# Swapping side chains on a nanobody against a Vibrio DUF3024 protein

The starting design is a nanobody modelled against a DUF3024 domain-containing protein from Vibrio.

Target: MAFSEFECARYLKMMEQCVEAIRPPQAIRAQIDFVAEIDNQSLMLYELSSSFSRDGSTQRYPVAKITYVKTKKHWVLYGMRASGKWMKHSTHTLLELAIGTLQADPDSNFFG

Starting nanobody: EVQLVESGGGLVQAGGSLRLSCVASGIILSKLQMAWYRQPPGNERDWVATILGTRTFYADSVKGRFTVSRDNAKNTLYLQMNSLEPEDTATYYCWDQLRKIWGQGTLVTVSS

Numbering runs sequentially along each chain, not by an antibody scheme. The nanobody's framework Trp47 and CDR2 residues Thr50, Leu52 and Phe57 cover a largely nonpolar stretch of the target, from Pro25 to Phe34. Nearby, its Arg55 forms a salt bridge with target Glu47. CDR1 Leu32 rests on target Ile22 and Phe111, while CDR1 Gln33 and CDR3 Gln97 hydrogen-bond to target backbone around Ile22.

Each step alters the template, meaning the best design so far. All structures are computed, and every effect comes from comparing predicted interfaces rather than from measurement.

## Step 1: L32E, Q33N, T54S, F57E

With these swaps, predicted binding weakens. The variant has no reliable pose. Charged glutamates replace Leu32 and Phe57, which both lay against hydrophobic target side chains, a plausible but unisolated cause.

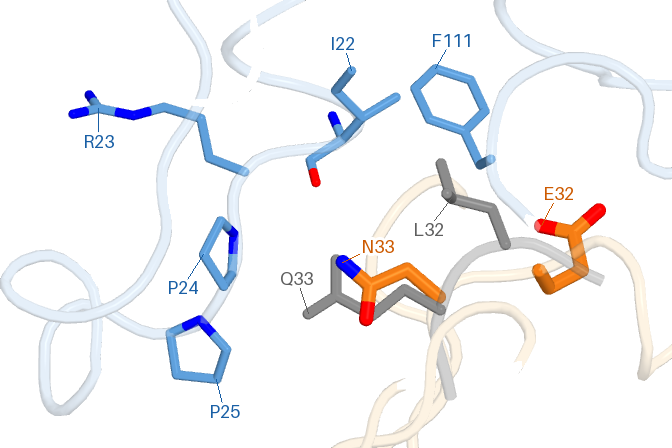
Q33N and L32E, overlaid on the template's pose near target Ile22, Arg23 and Phe111, with old side chains gray, new ones orange and target residues blue. The close-ups each come from a single predicted structure, whose polar contacts are dashed; a bond that most other predictions lack is treated as absent in the text.

## Step 2: G53S, R55F, F57Y, Q97E

With this set, the modelled complex seems more loosely bound. Its placement is uncertain, but phenylalanine cannot replace Arg55's salt bridge to target Glu47, which may contribute.

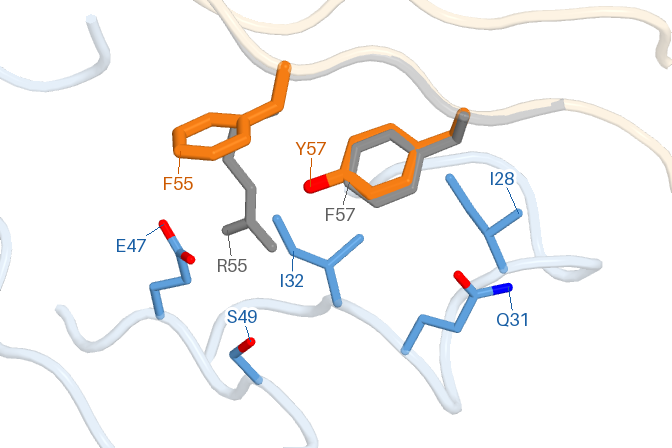
F57Y and R55F, overlaid on the template's pose near target Ile28, Ile32 and Glu47.

## Step 3: K31R, Q33F, R55W, F57I

For this variant, the interface is predicted to bind worse. No convincing pose emerges. Gln33's hydrogen-bonding amide, Arg55's charge and Phe57's ring vanish together, so no single swap can be blamed.

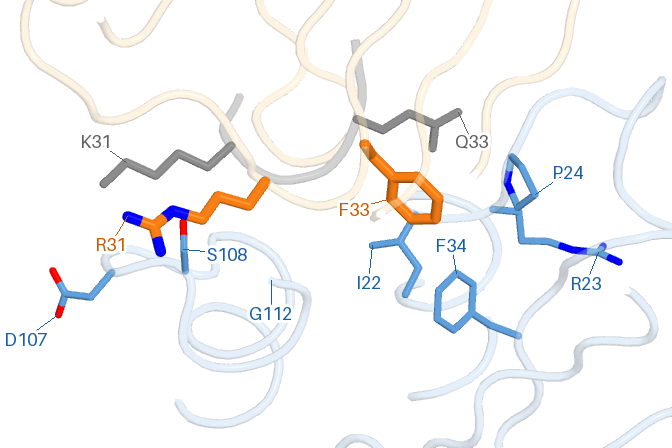
Q33F and K31R near target Ile22, Arg23 and Ser108.

## Step 4: L52Y

The way I see it, L52Y is a predicted gain for binding. Leu52 packed against target Phe34; tyrosine reaches target Ile32 as well, and the nanobody's Thr50 picks up target Ile28. The larger ring probably fills this hydrophobic patch better. Tyr52 joins the template.

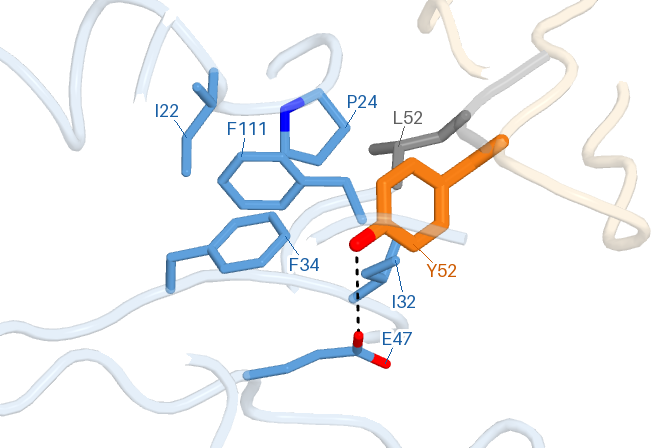
L52Y near target Ile22, Ile32 and Phe34.

## Step 5: Y52F, G53Q, F57Y, Q97N

The model suggests that these swaps leave affinity far lower than before. It cannot place the variant with confidence. Both rings on the patch around target Ile32 change, one losing a hydroxyl and one gaining it, but the accompanying swaps obscure their roles.

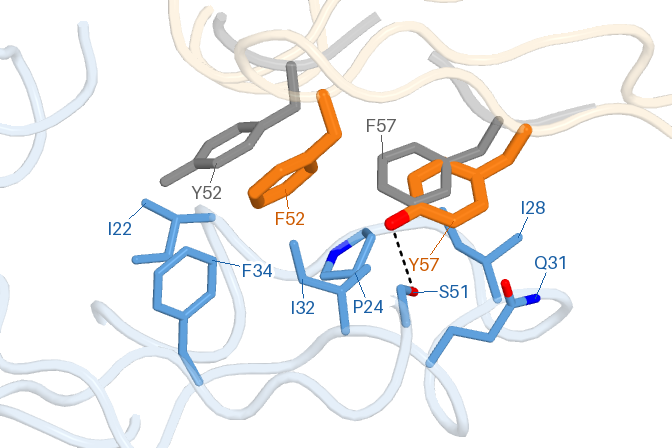
F57Y and Y52F near target Ile28, Ile32 and Phe34.

## Step 6: Y52T, R55G, Q97R, L98D

With these swaps, predicted binding weakens sharply. The pose is unresolved. The nanobody gives up Tyr52's ring, Arg55's charge and the Leu98 side chain that lay against target Gln103, any of which could matter.

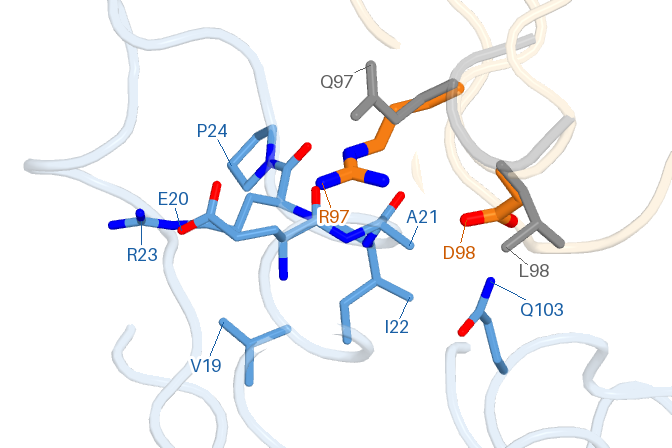
Q97R and L98D, overlaid on the template's pose near target Glu20 and Gln103.

## Step 7: G53Y

With G53Y, the modelled complex seems more loosely bound. Glycine only grazed target Phe111 and Gly112. Tyrosine packs against both and hydrogen-bonds to target Asp105 and the Phe111 backbone. Meanwhile, the nanobody's Arg55 loses contact with target Phe52. That may offset the gains, though the contacts don't clearly explain the drop.

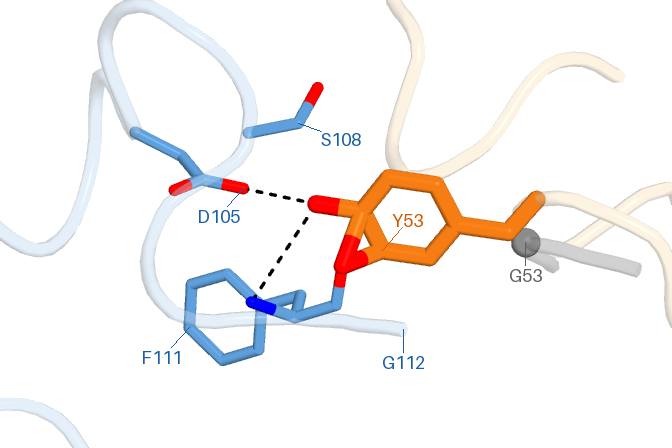
G53Y near target Asp105, Phe111 and Gly112.

## Step 8: T50I

For the T50I variant, the interface is predicted to bind about the same. The side chain trades target Ile28 for Pro25. The nanobody's Lys100 gains a hydrogen bond to the target's Ala21 backbone, while its Gln33 loses one to Ile22. These exchanges seem to cancel, and Thr50 stays.

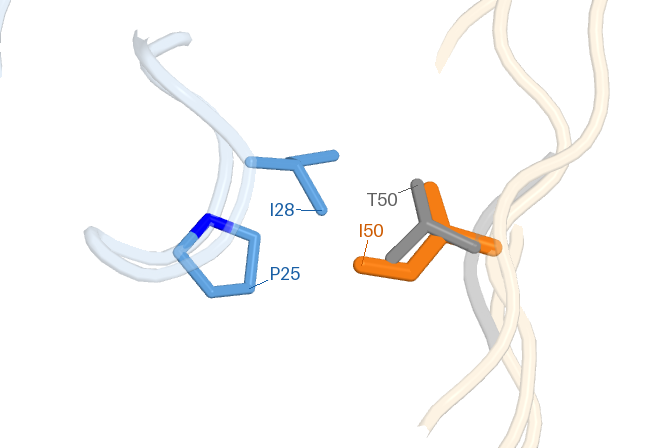
T50I near target Pro25 and Ile28.

## Step 9: F57V

The way I see it, F57V is a large predicted loss for binding. Phe57 spanned target Ile28, Gln31 and Ile32, and with valine no dependable pose remains. Valine is hydrophobic too, so the ring's reach and shape probably matter.

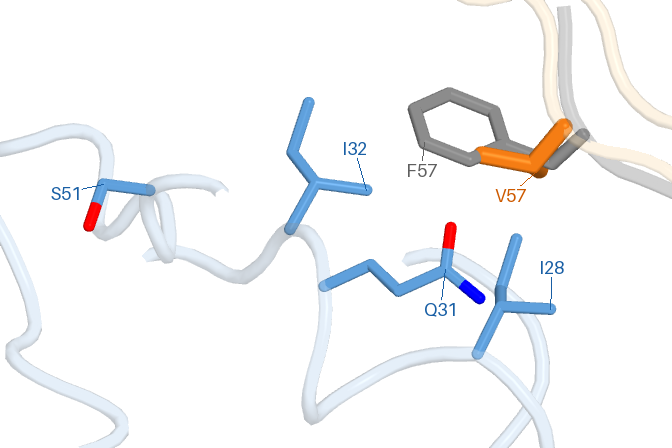
F57V near target Ile28, Gln31 and Ile32.

## Step 10: R55E

The model suggests that R55E leaves affinity far lower than before. Arg55 paired with target Glu47, hydrogen-bonded to Ser49 and leaned on the target's Phe52. The variant finds no settled position, plausibly because an acid now faces an acid.

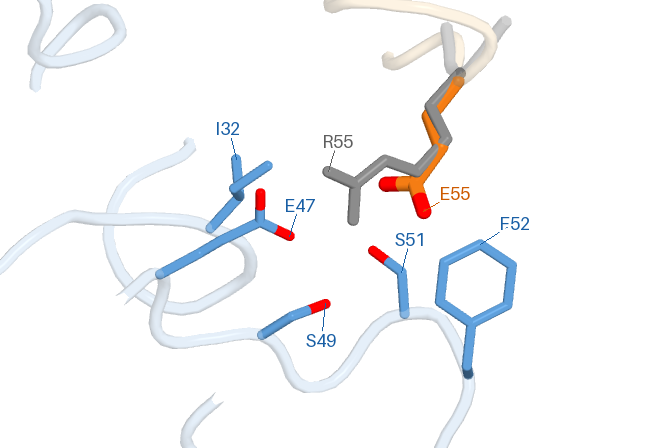
R55E near target Glu47, Ser49 and Phe52.

## Step 11: K31R

With K31R, predicted binding improves. Lysine packed against target Ser108, whereas arginine only brushes it. The nanobody's Thr50 gains target Pro25, and its Arg55 loses the bond to target Ser49. These shifts offer no clear explanation, but Arg31 enters the template.

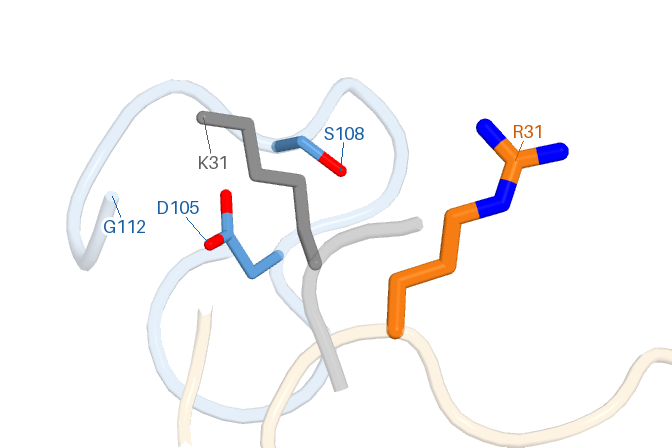
K31R near target Asp105 and Ser108.

## Step 12: G53Y

With G53Y on the updated template, the modelled complex seems much more loosely bound. Where glycine skimmed target Phe111, tyrosine packs against it and Gly112 and bonds to the Phe111 backbone. Elsewhere, the nanobody's Thr50 leaves target Pro25, and its Gln97 switches from the target's Glu20 backbone to Ala21. Perhaps the ring strains this arrangement, despite added packing by nanobody Arg31 and Leu98.

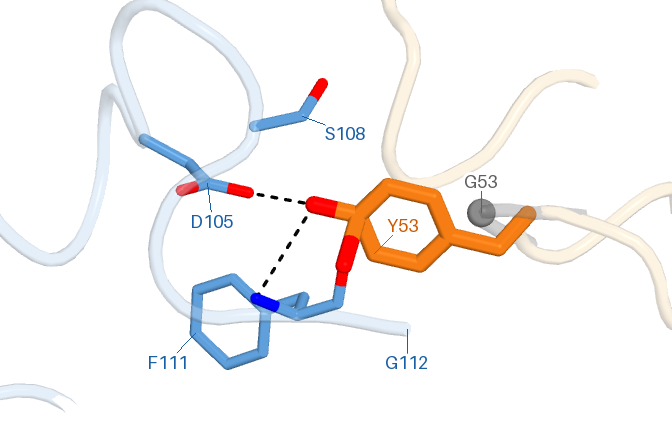
G53Y near target Ser108, Phe111 and Gly112.

## Step 13: S30N

For the S30N variant, the interface is predicted to bind worse. Neither serine nor asparagine holds a steady target contact. The nanobody's Arg55 regains target Ser49 while its Thr50 loses target Pro25, so the effect may be indirect.

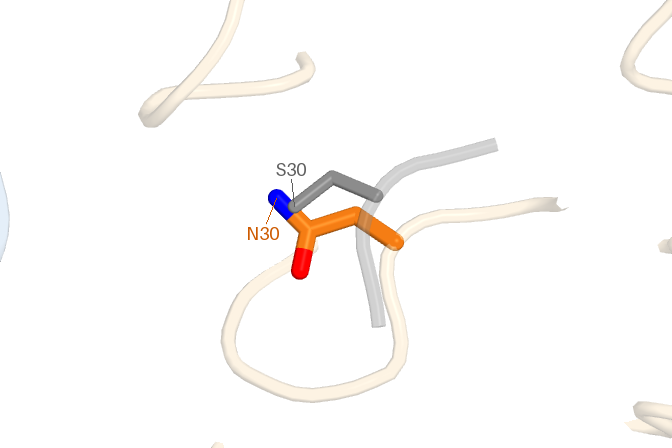
S30N, with no target residue close enough to draw.

## Step 14: R31T, Y52L, G53Y, T54V

The way I see it, this set is a large predicted loss for binding. The pose is uncertain. In the current template, Tyr52 packs against target Ile22, Pro24, Ile32 and Phe34 and hydrogen-bonds to the Ile22 backbone. Leucine cannot make that bond, though the other swaps may also contribute.

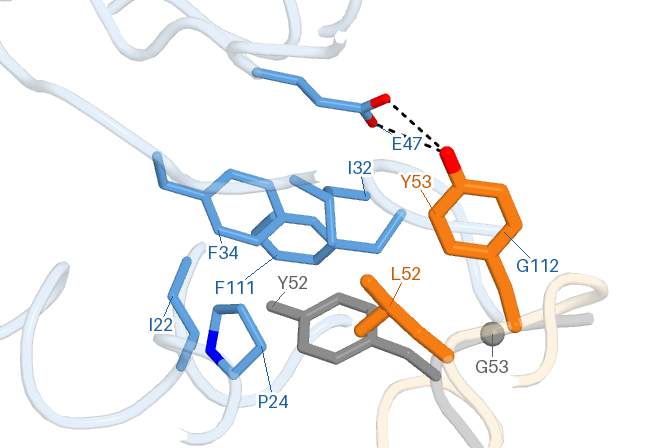
Y52L and G53Y near target Ile22, Phe34 and Phe111.

## Step 15: R55K

The model suggests that R55K leaves affinity far lower than before. Arg55 bridged to target Glu47 and hydrogen-bonded to Ser51. Lysine keeps the charge yet yields no trustworthy pose, so arginine's reach and broad hydrogen-bonding head probably count too.

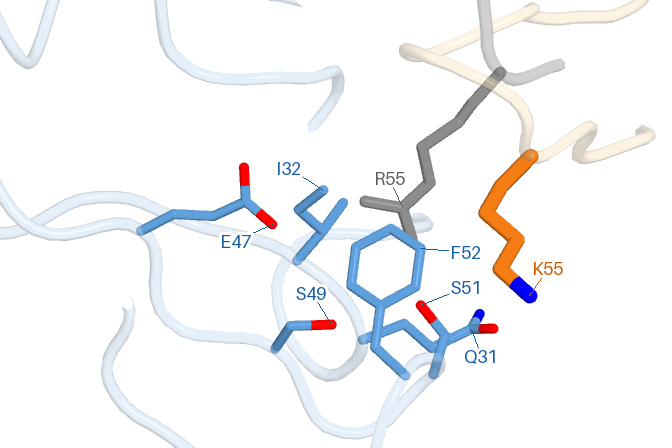
R55K near target Glu47 and Ser51.

## Step 16: Y52R

With Y52R, predicted binding weakens greatly. The model cannot settle on a placement. Tyrosine's ring sat among target Ile22, Pro24, Ile32 and Phe34, a nonpolar setting that likely suits a flexible, charged side chain poorly.

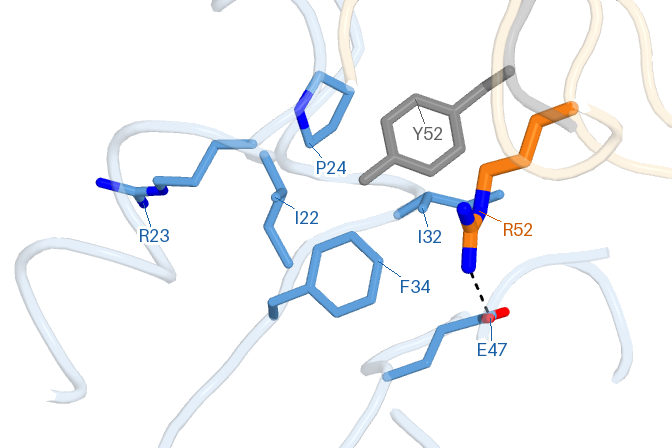
Y52R near target Ile22, Pro24, Ile32 and Phe34.

## Step 17: T50L, Y52V, T54L, Q97Y

With these swaps, the modelled complex seems much more loosely bound. No firm pose appears. Losing Tyr52's ring and hydroxyl is a likely factor, but Gln97, which bonded to the target's Glu20 backbone, is among the other residues replaced.

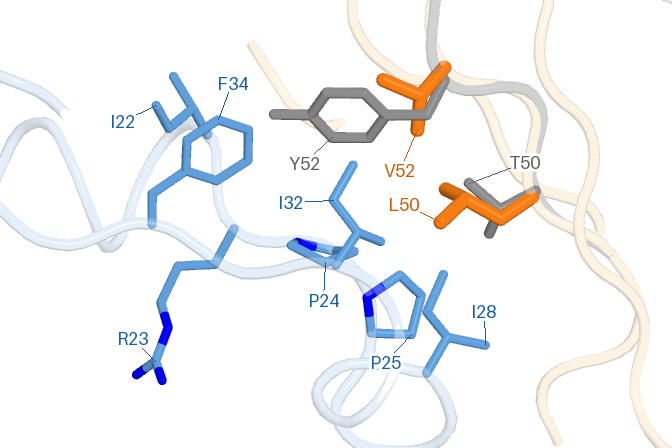
Y52V and T50L, overlaid on the template's pose near target Ile22, Pro25 and Phe34.

## Step 18: L29F, L32P, Q33A, G53Y

For this variant, the interface is predicted to bind far better. The pose shifts. Nanobody Pro32 keeps leucine's contact with target Ile22 but leaves Phe111, which the new Tyr53 now covers. Ala33 trades glutamine's backbone hydrogen bonds for packing against target Pro25. Phe29, like the leucine before it, has no steady target contact.

The nanobody's Arg31 gains a salt bridge to target Asp105, and its Tyr52 extends to target Arg23 and Ile28. In exchange, nanobody Trp47 and Thr50 release target Pro25, and Gln97 drops its bond to the target's Glu20 backbone.

G53Y alone lowered predicted binding on both templates. Smaller residues at 32 and 33 may allow a pose that accommodates the ring, but no swap can take individual credit. The whole set carries forward.

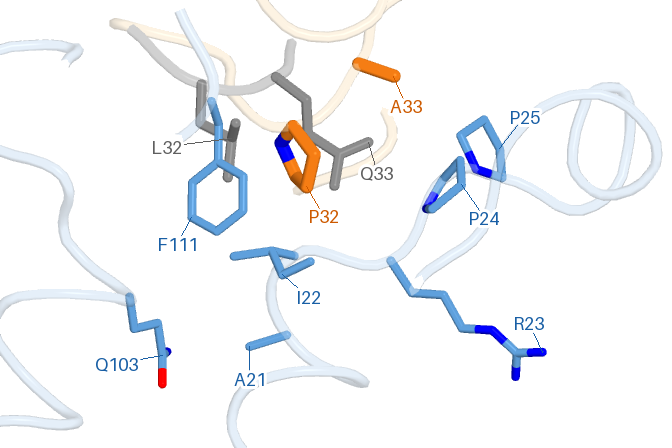
Q33A and L32P near target Ile22, Pro25 and Phe111.

## The resulting design

The best design combines L29F, K31R, L32P, Q33A, L52Y and G53Y. Its modelled interface is confident, and its predicted binding is far better than the start's.

Final nanobody: EVQLVESGGGLVQAGGSLRLSCVASGIIFSRPAMAWYRQPPGNERDWVATIYYTRTFYADSVKGRFTVSRDNAKNTLYLQMNSLEPEDTATYYCWDQLRKIWGQGTLVTVSS

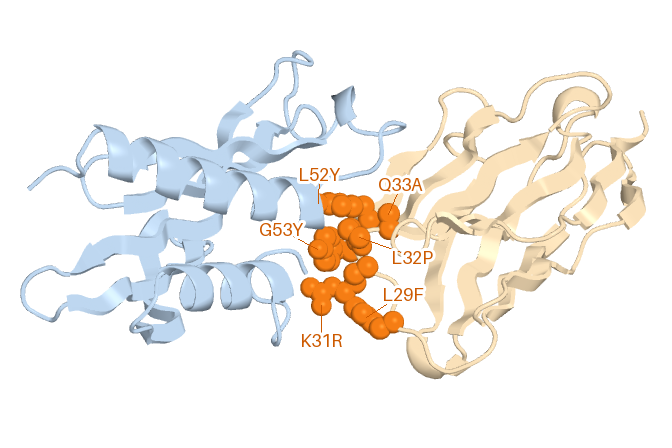
The final complex, with the target pale blue, the nanobody pale orange and side chains that differ from the start as orange spheres.

## What this target wants

The predictions favor aromatic rings on the target's hydrophobic patch. Binder Tyr52 is central, packing across target Ile22, Pro24, Ile28, Ile32 and Phe34 and hydrogen-bonding to the Ile22 backbone. Binder Phe57 covers target Ile28, Gln31 and Ile32, with Trp47 and Thr50 also meeting Ile28.

They also favor arginines facing the target's acids: binder Arg55 at Glu47 and, in the final pose, binder Arg31 at Asp105. Compact binder residues Pro32 and Ala33 sit against target Ile22 and Pro25, and binder Tyr53 covers target Phe111, a combination supported only as a package with Phe29. In CDR3, Trp95 and Gln97 also meet target Pro25, and Gln97 bonds to the target's Arg23 backbone.

On the binder, the predictions argue against shrinking Phe57, shrinking or charging Tyr52, replacing Arg55 even with lysine, and adding Tyr53 on its own.